# Designing a minibinder for a YjgF-like protein

The target is a YjgF-like protein.

Target sequence: MSEIKKVSTANACPPAGPYSQAIIAGPSIFVSGQIPADTKGNLIEGSIADKTKMCCENIKGILTEAGVGLDRVVKVNVFLDDMAHFAEMNGVFEQYFSHKPARSCVAVKQLPKGVPVEIECIAYNGTSAKL

Starting binder sequence: SRPRRILARLVRKYDGREDDELREYARKLAAADNLEDHLYYGSKVLGKDFLMRDTPEGERMHRQFAAAVAAVARELMQ

Structure prediction before any mutation:
Amino acid sequence: MSEIKKVSTANACPPAGPYSQAIIAGPSIFVSGQIPADTKGNLIEGSIADKTKMCCENIKGILTEAGVGLDRVVKVNVFLDDMAHFAEMNGVFEQYFSHKPARSCVAVKQLPKGVPVEIECIAYNGTSAKL
Amino acid sequence: SRPRRILARLVRKYDGREDDELREYARKLAAADNLEDHLYYGSKVLGKDFLMRDTPEGERMHRQFAAAVAAVARELMQ
Repeated sequence: MSEIKKVSTANACPPAGPYSQAIIAGPSIFVSGQIPADTKGNLIEGSIADKTKMCCENIKGILTEAGVGLDRVVKVNVFLDDMAHFAEMNGVFEQYFSHKPARSCVAVKQLPKGVPVEIECIAYNGTSAKL
Repeated sequence: SRPRRILARLVRKYDGREDDELREYARKLAAADNLEDHLYYGSKVLGKDFLMRDTPEGERMHRQFAAAVAAVARELMQ
């Protein structure tokens, strides 16, 4: 049987609903969408850049608990409340994901708690370390 | 337009910087006449500017710059 494991860490925003921070399914790690909230679940104040950074730090914390670094991320979805924020988001994104994973970026009508950015990703923890 | 004039004024604040790459990206950002180039050079400048925010004044400058980039992006999108 394939192994399916839940990832849980105090080093990222706790879940605010019926979901896990991430699921490990075989070599793949599916990280739930991260909003700009701290490890206590409180939304941070700040710029789009600050909020993007917090989303990325949440992903990093979750993946560290799963045993991999950000360099193992192969797919990212970025959700914005307004595409006018793309350049500011992307400037931070590039620094966390310099290995250039696959990506979609879209503007949506609403995000949870009215946040302006949410980021989800898939990481790969197979035997090959490099893409 | 007013957002473009604001952006051009803010971009000139990088003219005295020692970072040649930042100055070049900033010039290209100010000259961009289409959305693709605007977002590309905007990403480069705002990414470097974000890393250099280490004072309250730097934080305020970043917010003003990001707002101007966003306003020009909105114009270019429509």

All structures and effects on binding described here are computed estimates, and none has been tested experimentally.

## Helix 3 and its neighbors

Round 1. Binder L46, in helix 3, packs against target A87 and E88, while M77, in helix 4, rests on target M83 and A84. What is the expected binding outcome of L46->K + M77->Q?

Prediction: Probably much weaker binding than the baseline, the best design so far, which stays in place. No reliable binding pose emerges. Both replacements put polar groups where nonpolar side chains pack, and either could be responsible.

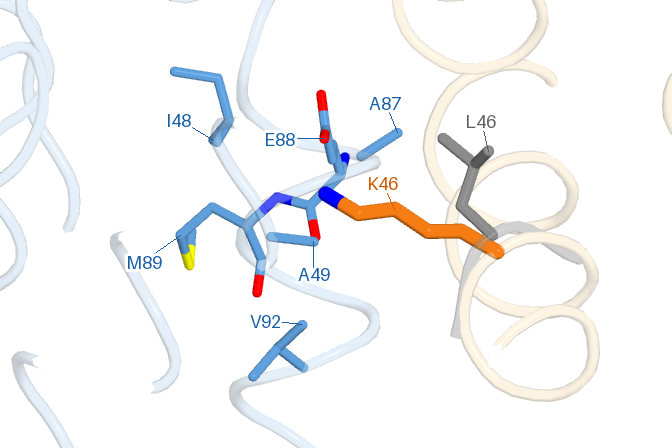
L46->K overlaid on the earlier pose near target A87 and E88, with the old side chain gray, the new one orange and target residues blue. Only one of the repeated predictions is pictured each time, with dashes for its possible hydrogen bonds; the text goes by what most predictions agree on, which may be fewer bonds.

Round 2. Binder G47, in helix 3, makes a backbone hydrogen bond to target Q95. Is the G47->L variant a stronger or weaker binder than the baseline?

Prediction: Far weaker, with no dependable pose. Glycine lets a helix approach its partner closely, and leucine probably does not fit.

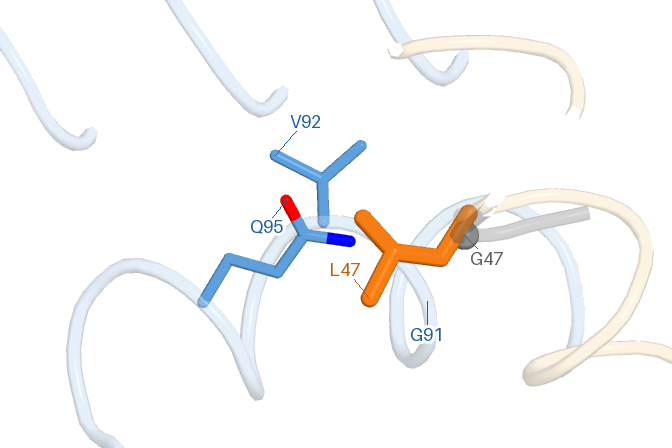
G47->L overlaid on the earlier pose beside target G91, V92 and Q95.

Round 3. Binder S43 hydrogen-bonds to target N90, L51 leans on target Q95, and A70, in helix 4, meets target A84. Assume S43->I + L51->S + A70->W is introduced. Is binding predicted to drop?

Prediction: Yes, steeply, and the complex cannot be modeled with confidence. Isoleucine lacks the bonding hydroxyl, serine offers less packing surface, and tryptophan may crowd the contact. Their effects cannot be separated.

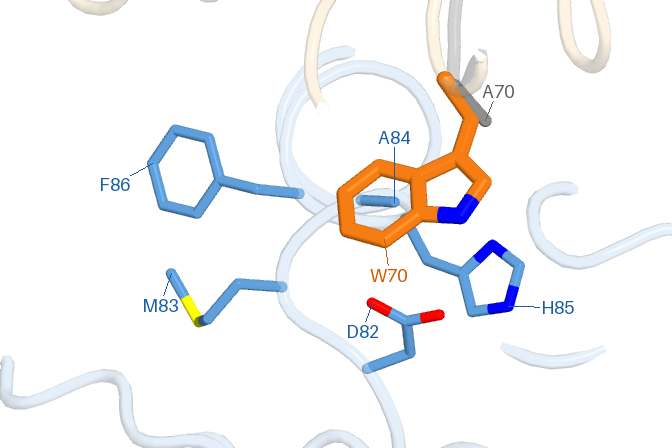
A70->W overlaid on the earlier pose near target M83, A84 and H85.

## Around target A49 and E88

Round 4. Binder A30, in helix 2, has no steady target contact, L51 touches target Q95, and H62, in helix 4, hydrogen-bonds to target E88. If we introduce A30->L + L51->P + H62->F, does binding go down?

Prediction: Yes, it is expected to drop. F62 packs against target A49 and E88, and binder K48 reaches target Q95. However, L30 and P51 make no lasting contact, and binder F50 leaves target A49, D50 and K53. Proline may distort helix 3.

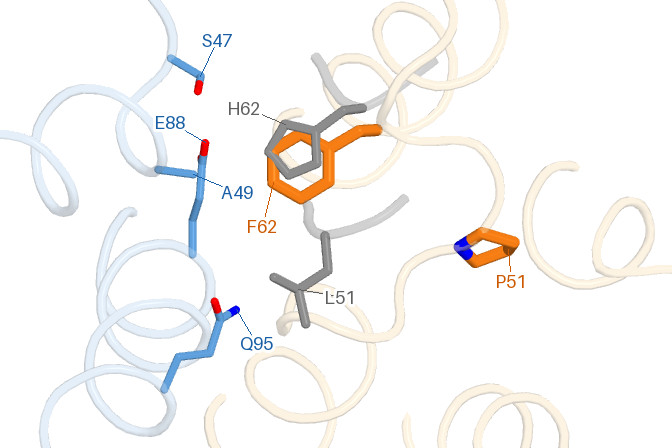
H62->F and L51->P with target S47, A49, E88 and Q95.

Round 5. Binder H62 still has its hydrogen bond to target E88. Is H62->F alone a gain or a loss for binding?

Prediction: Seemingly a gain, and F62 enters the baseline. The ring packs against target A49 and E88, apparently more than repaying the lost bond. This points to A30->L, L51->P or both as the trouble in round 4.

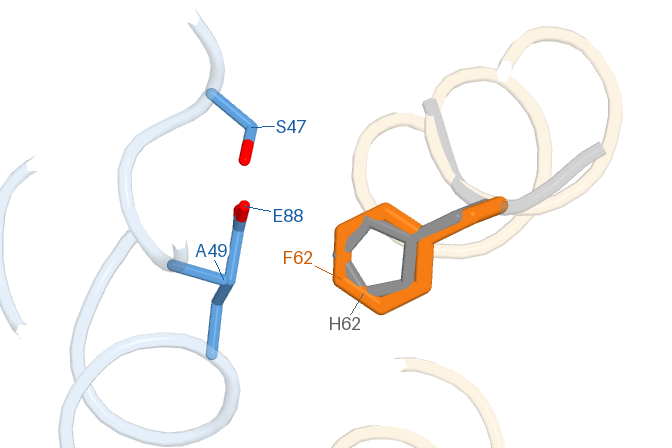
H62->F beside target S47, A49 and E88.

## Contacts along helices 3 and 4

Round 6. Binder R27, in helix 2, makes no steady target contact, whereas F50, in helix 3, lies against target A49, D50, K53 and V92. What is the expected binding outcome of R27->K + F50->D?

Prediction: Probably greatly diminished binding, without a credible pose. Losing the ring's broad contact is a plausible cause, although R27->K may contribute.

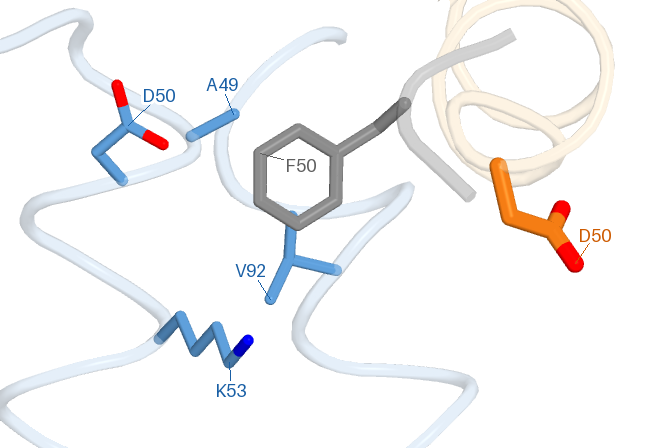
F50->D overlaid on the earlier pose near target A49, D50, K53 and V92.

Round 7. Binder R53, in a loop, forms a salt bridge with target D50. R74, in helix 4, forms another with target D82 and packs against target A84. Is R53->G + R74->K stronger or weaker than the baseline?

Prediction: Much weaker, and the pose is uncertain. Glycine removes one bridge and may loosen the loop. Lysine keeps the charge but may not reproduce arginine's reach and bonding geometry.

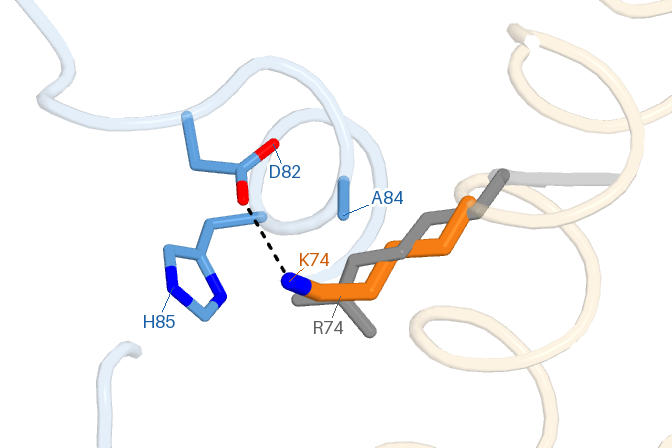
R74->K with target D82, A84 and H85.

Round 8. Neither binder P3, in helix 1, nor T55, in a loop, touches the target steadily. Assume P3->A + T55->S is introduced. Is binding predicted to drop?

Prediction: No, it is predicted to rise, and both replacements join the baseline. Neither new residue engages the target, so contacts do not explain the gain. An effect on the binder's own fold is possible.

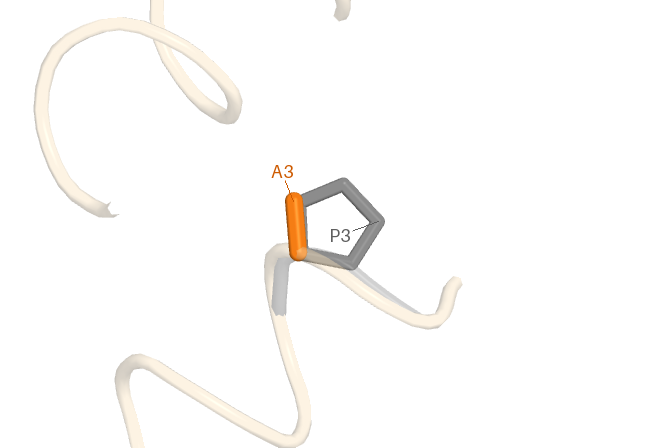
P3->A, with no target residue close enough to be drawn.

Round 9. Binder L39, in helix 3, packs against target F86, and F50 covers target A49, D50, K53 and V92. If we introduce L39->G + F50->M, does binding go down?

Prediction: Yes, sharply, and no convincing pose is found. Glycine removes the side chain facing F86 and may destabilize the helix. Methionine's share of the loss is unknown.

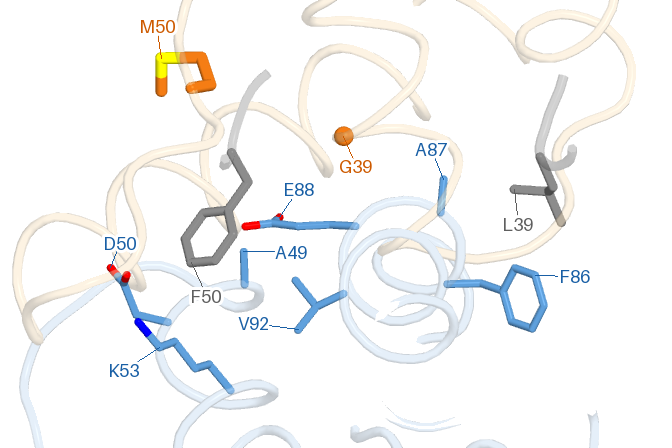
F50->M and L39->G overlaid on the earlier pose near target A49, K53, F86 and V92.

Round 10. Binder L46 contacts target A87 and E88, G47 bonds through its backbone to target Q95, and F62 contacts target A49 and E88. Is L46->R + G47->L + F62->Y a gain or a loss for binding?

Prediction: Seemingly a heavy loss, with no trustworthy pose. G47->L is already very costly alone in round 2, so this says little about the arginine or tyrosine.

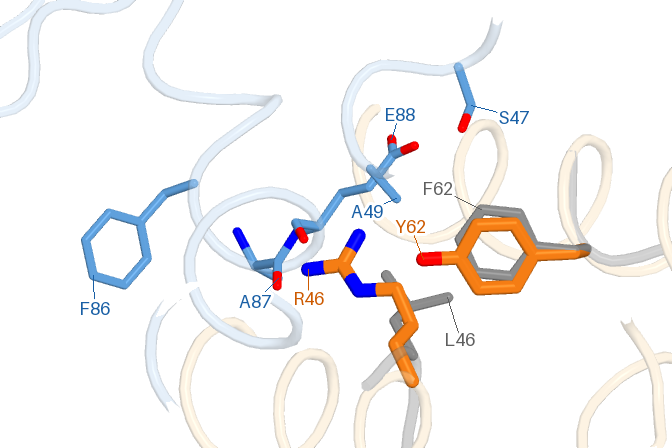
F62->Y and L46->R overlaid on the earlier pose near target A49, A87 and E88.

Round 11. Binder L39 and L46 together cover target F86, A87 and E88. What is the expected binding outcome of L39->A + L46->Q?

Prediction: Probably far poorer binding, and the binder cannot be placed reliably. One side chain shrinks and the other turns polar, which likely erodes the nonpolar contact along helix 3.

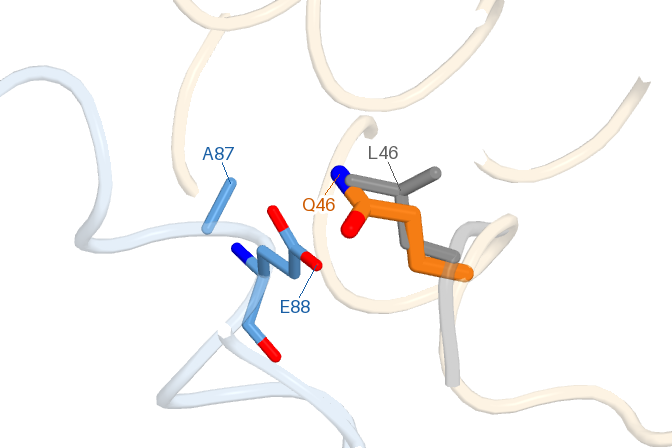
L46->Q overlaid on the earlier pose beside target A87 and E88.

## Near the target's charged side chains

Round 12. Binder F50 sits against target A49, D50, K53 and V92. Is F50->D alone stronger or weaker than the baseline?

Prediction: Weaker. The aspartate finds no steady partner, and binder R53 lies near the like-charged target K53. Binder L51, R63 and A66 also lose their packing on target Q95, G46 and E88, respectively. In this setting, nothing seems to compensate for the missing ring.

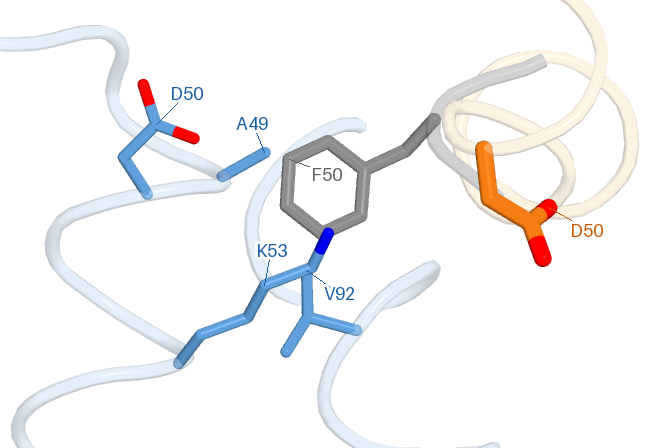
F50->D with target A49, D50, K53 and V92.

Round 13. Binder A66, in helix 4, packs against target E88. Assume A66->S is introduced. Is binding predicted to drop?

Prediction: Yes, even though serine gains a hydrogen bond to E88. Burying a hydroxyl carries a cost, and serine suits helices less well than alanine. As at binder position 62, nonpolar packing seems preferable to a bond with this glutamate.

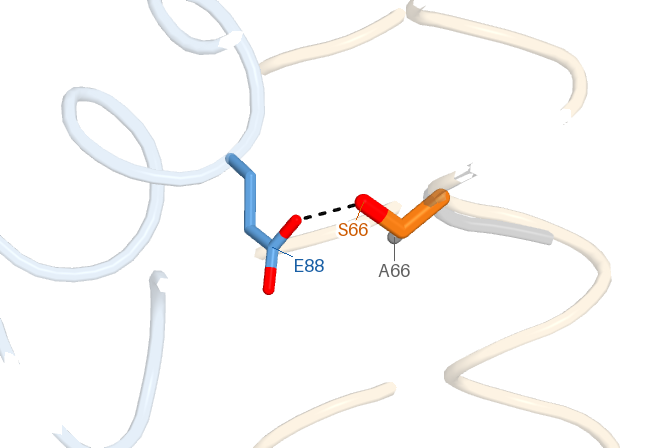
A66->S beside target E88.

Round 14. Binder R12, in helix 1, and Q64, in helix 4, have no steady target contacts, while F50 still meets target A49, D50, K53 and V92. If we introduce R12->E + F50->D + Q64->E, does binding go down?

Prediction: No, it is expected to go up, and all three replacements enter the baseline. Binder D50 and D49 both form salt bridges with target K53, and D49 also hydrogen-bonds to target Q95. Binder E59 no longer sits close to the like-charged target D50. Against this, binder R53 nears target K53, and binder L51 and R63 lose packing.

Since F50->D alone is unfavorable, one or both glutamates apparently change its effect. Neither touches the target steadily, so they may act through overall charge or the binder's shape.

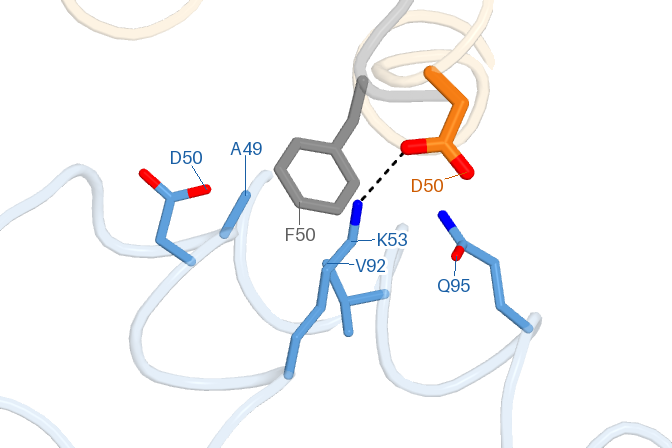
F50->D with target A49, D50, K53, V92 and Q95.

## Across the binding face

Round 15. Binder L39 packs against target F86, K44 in helix 3 forms a salt bridge with target E94, and M77 touches target M83. Is L39->S + K44->Q + M77->F a gain or a loss for binding?

Prediction: Seemingly a large loss. S39 still reaches F86, but Q44 offers E94 only a hydrogen bond, F77 has no steady contact, and binder F62 slips off target E88. Several weakened contacts may add up.

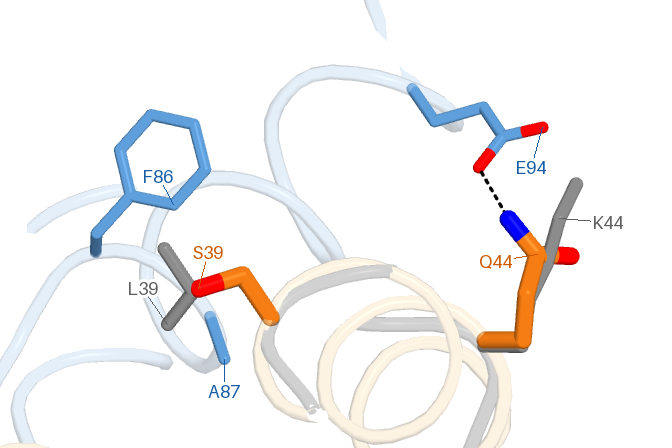
L39->S and K44->Q with target F86, A87 and E94.

Round 16. Binder D49 bonds to target K53 and Q95. In helix 4, R63 grazes target G46, S47 and D50, and V69 brushes target A87. What is the expected binding outcome of D49->Y + R63->H + V69->L?

Prediction: Probably much reduced binding. Y49 and L69 make no lasting contact, and H63 only skims target S47. Binder D50 picks up target Q95, and binder A73 and M77 meet target A84, but these gains fall short. The lost D49 salt bridge is a likely contributor.

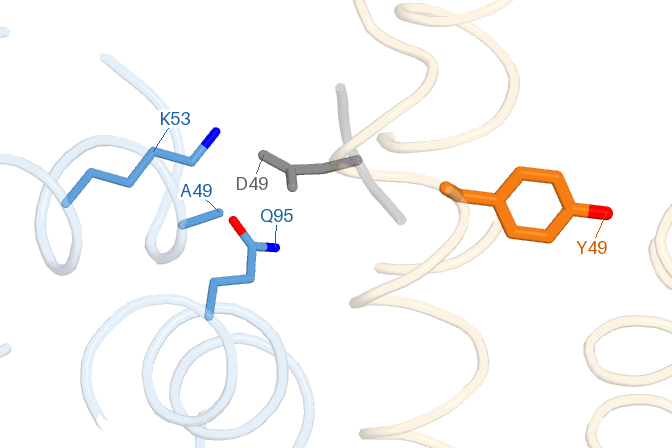
D49->Y near target A49, K53 and Q95.

Round 17. Binder L46 rests on target A87 and E88, G47 bonds to target Q95, and R63 lightly touches target G46, S47 and D50. Is L46->A + G47->S + R63->L stronger or weaker than the baseline?

Prediction: Far weaker. Binder A46 makes only glancing contacts, as does L63. Binder S47 keeps the backbone bond and presses against target G91. Lost leucine packing and crowding at position 47 are both plausible causes.

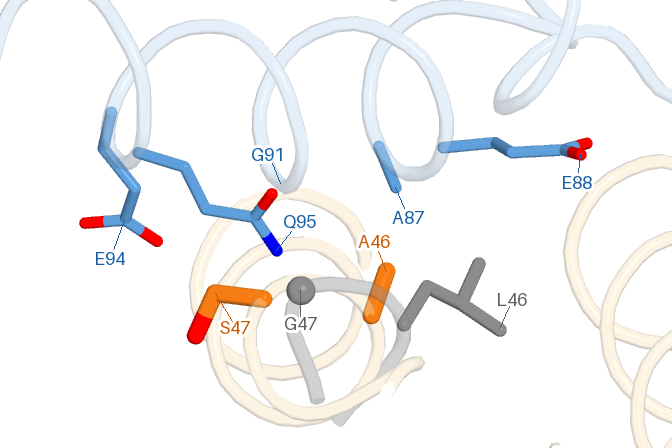
G47->S and L46->A with target A87, E88, G91 and Q95.

Round 18. Binder F62 packs against target A49 and E88, and R63 skirts target G46, S47 and D50. Assume F62->K + R63->Y is introduced. Is binding predicted to drop?

Prediction: Yes, severely, leaving no reliable pose. Lysine could in principle pair with E88, but it probably cannot replace the ring's packing. The tyrosine may also contribute.

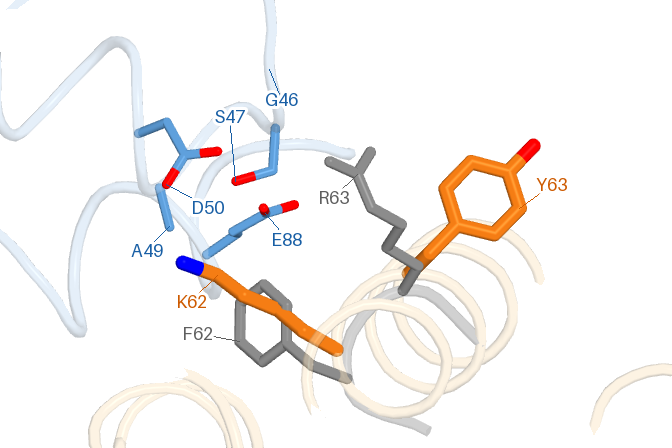
R63->Y and F62->K overlaid on the earlier pose near target S47, A49, D50 and E88.

## What the target asks of a binder

The best design is the baseline from round 14, carrying P3->A + R12->E + F50->D + T55->S + H62->F + Q64->E. It is predicted to bind far better than the starting design, with a confidently modeled interface.

Final binder sequence: SRARRILARLVEKYDGREDDELREYARKLAAADNLEDHLYYGSKVLGKDDLMRDSPEGERMFREFAAAVAAVARELMQ

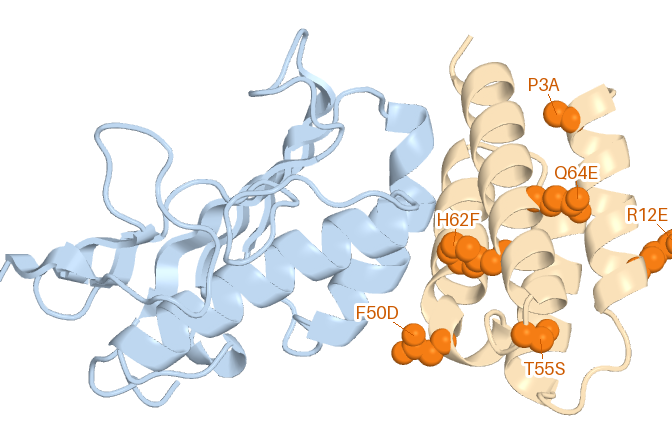
The final complex, with the target pale blue, the binder pale orange and side chains that differ from the start as orange spheres.

The predictions favor nonpolar packing across the target's helical surface: binder L39 on F86, L46 on A87 and E88, F62 on A49 and E88, and M77 on M83. They favor small residues at close approaches, namely glycine at binder position 47 and alanine at 66 and 70.

Around this packing, the modeled interface uses matched charges: binder K44 with target E94, R53 with target D50, R74 with target D82, and binder D49 and D50 with target K53. Binder S43 adds a hydrogen bond to target N90. Aspartate at binder position 50 is favored only in the design that also carries E12 and E64.

The predictions argue against bulk at binder position 47 and against trading nonpolar contact with target E88 for a hydrogen bond. They also discourage shrinking the two leucines or making them polar, and disturbing the salt bridges, though that evidence comes from combined replacements.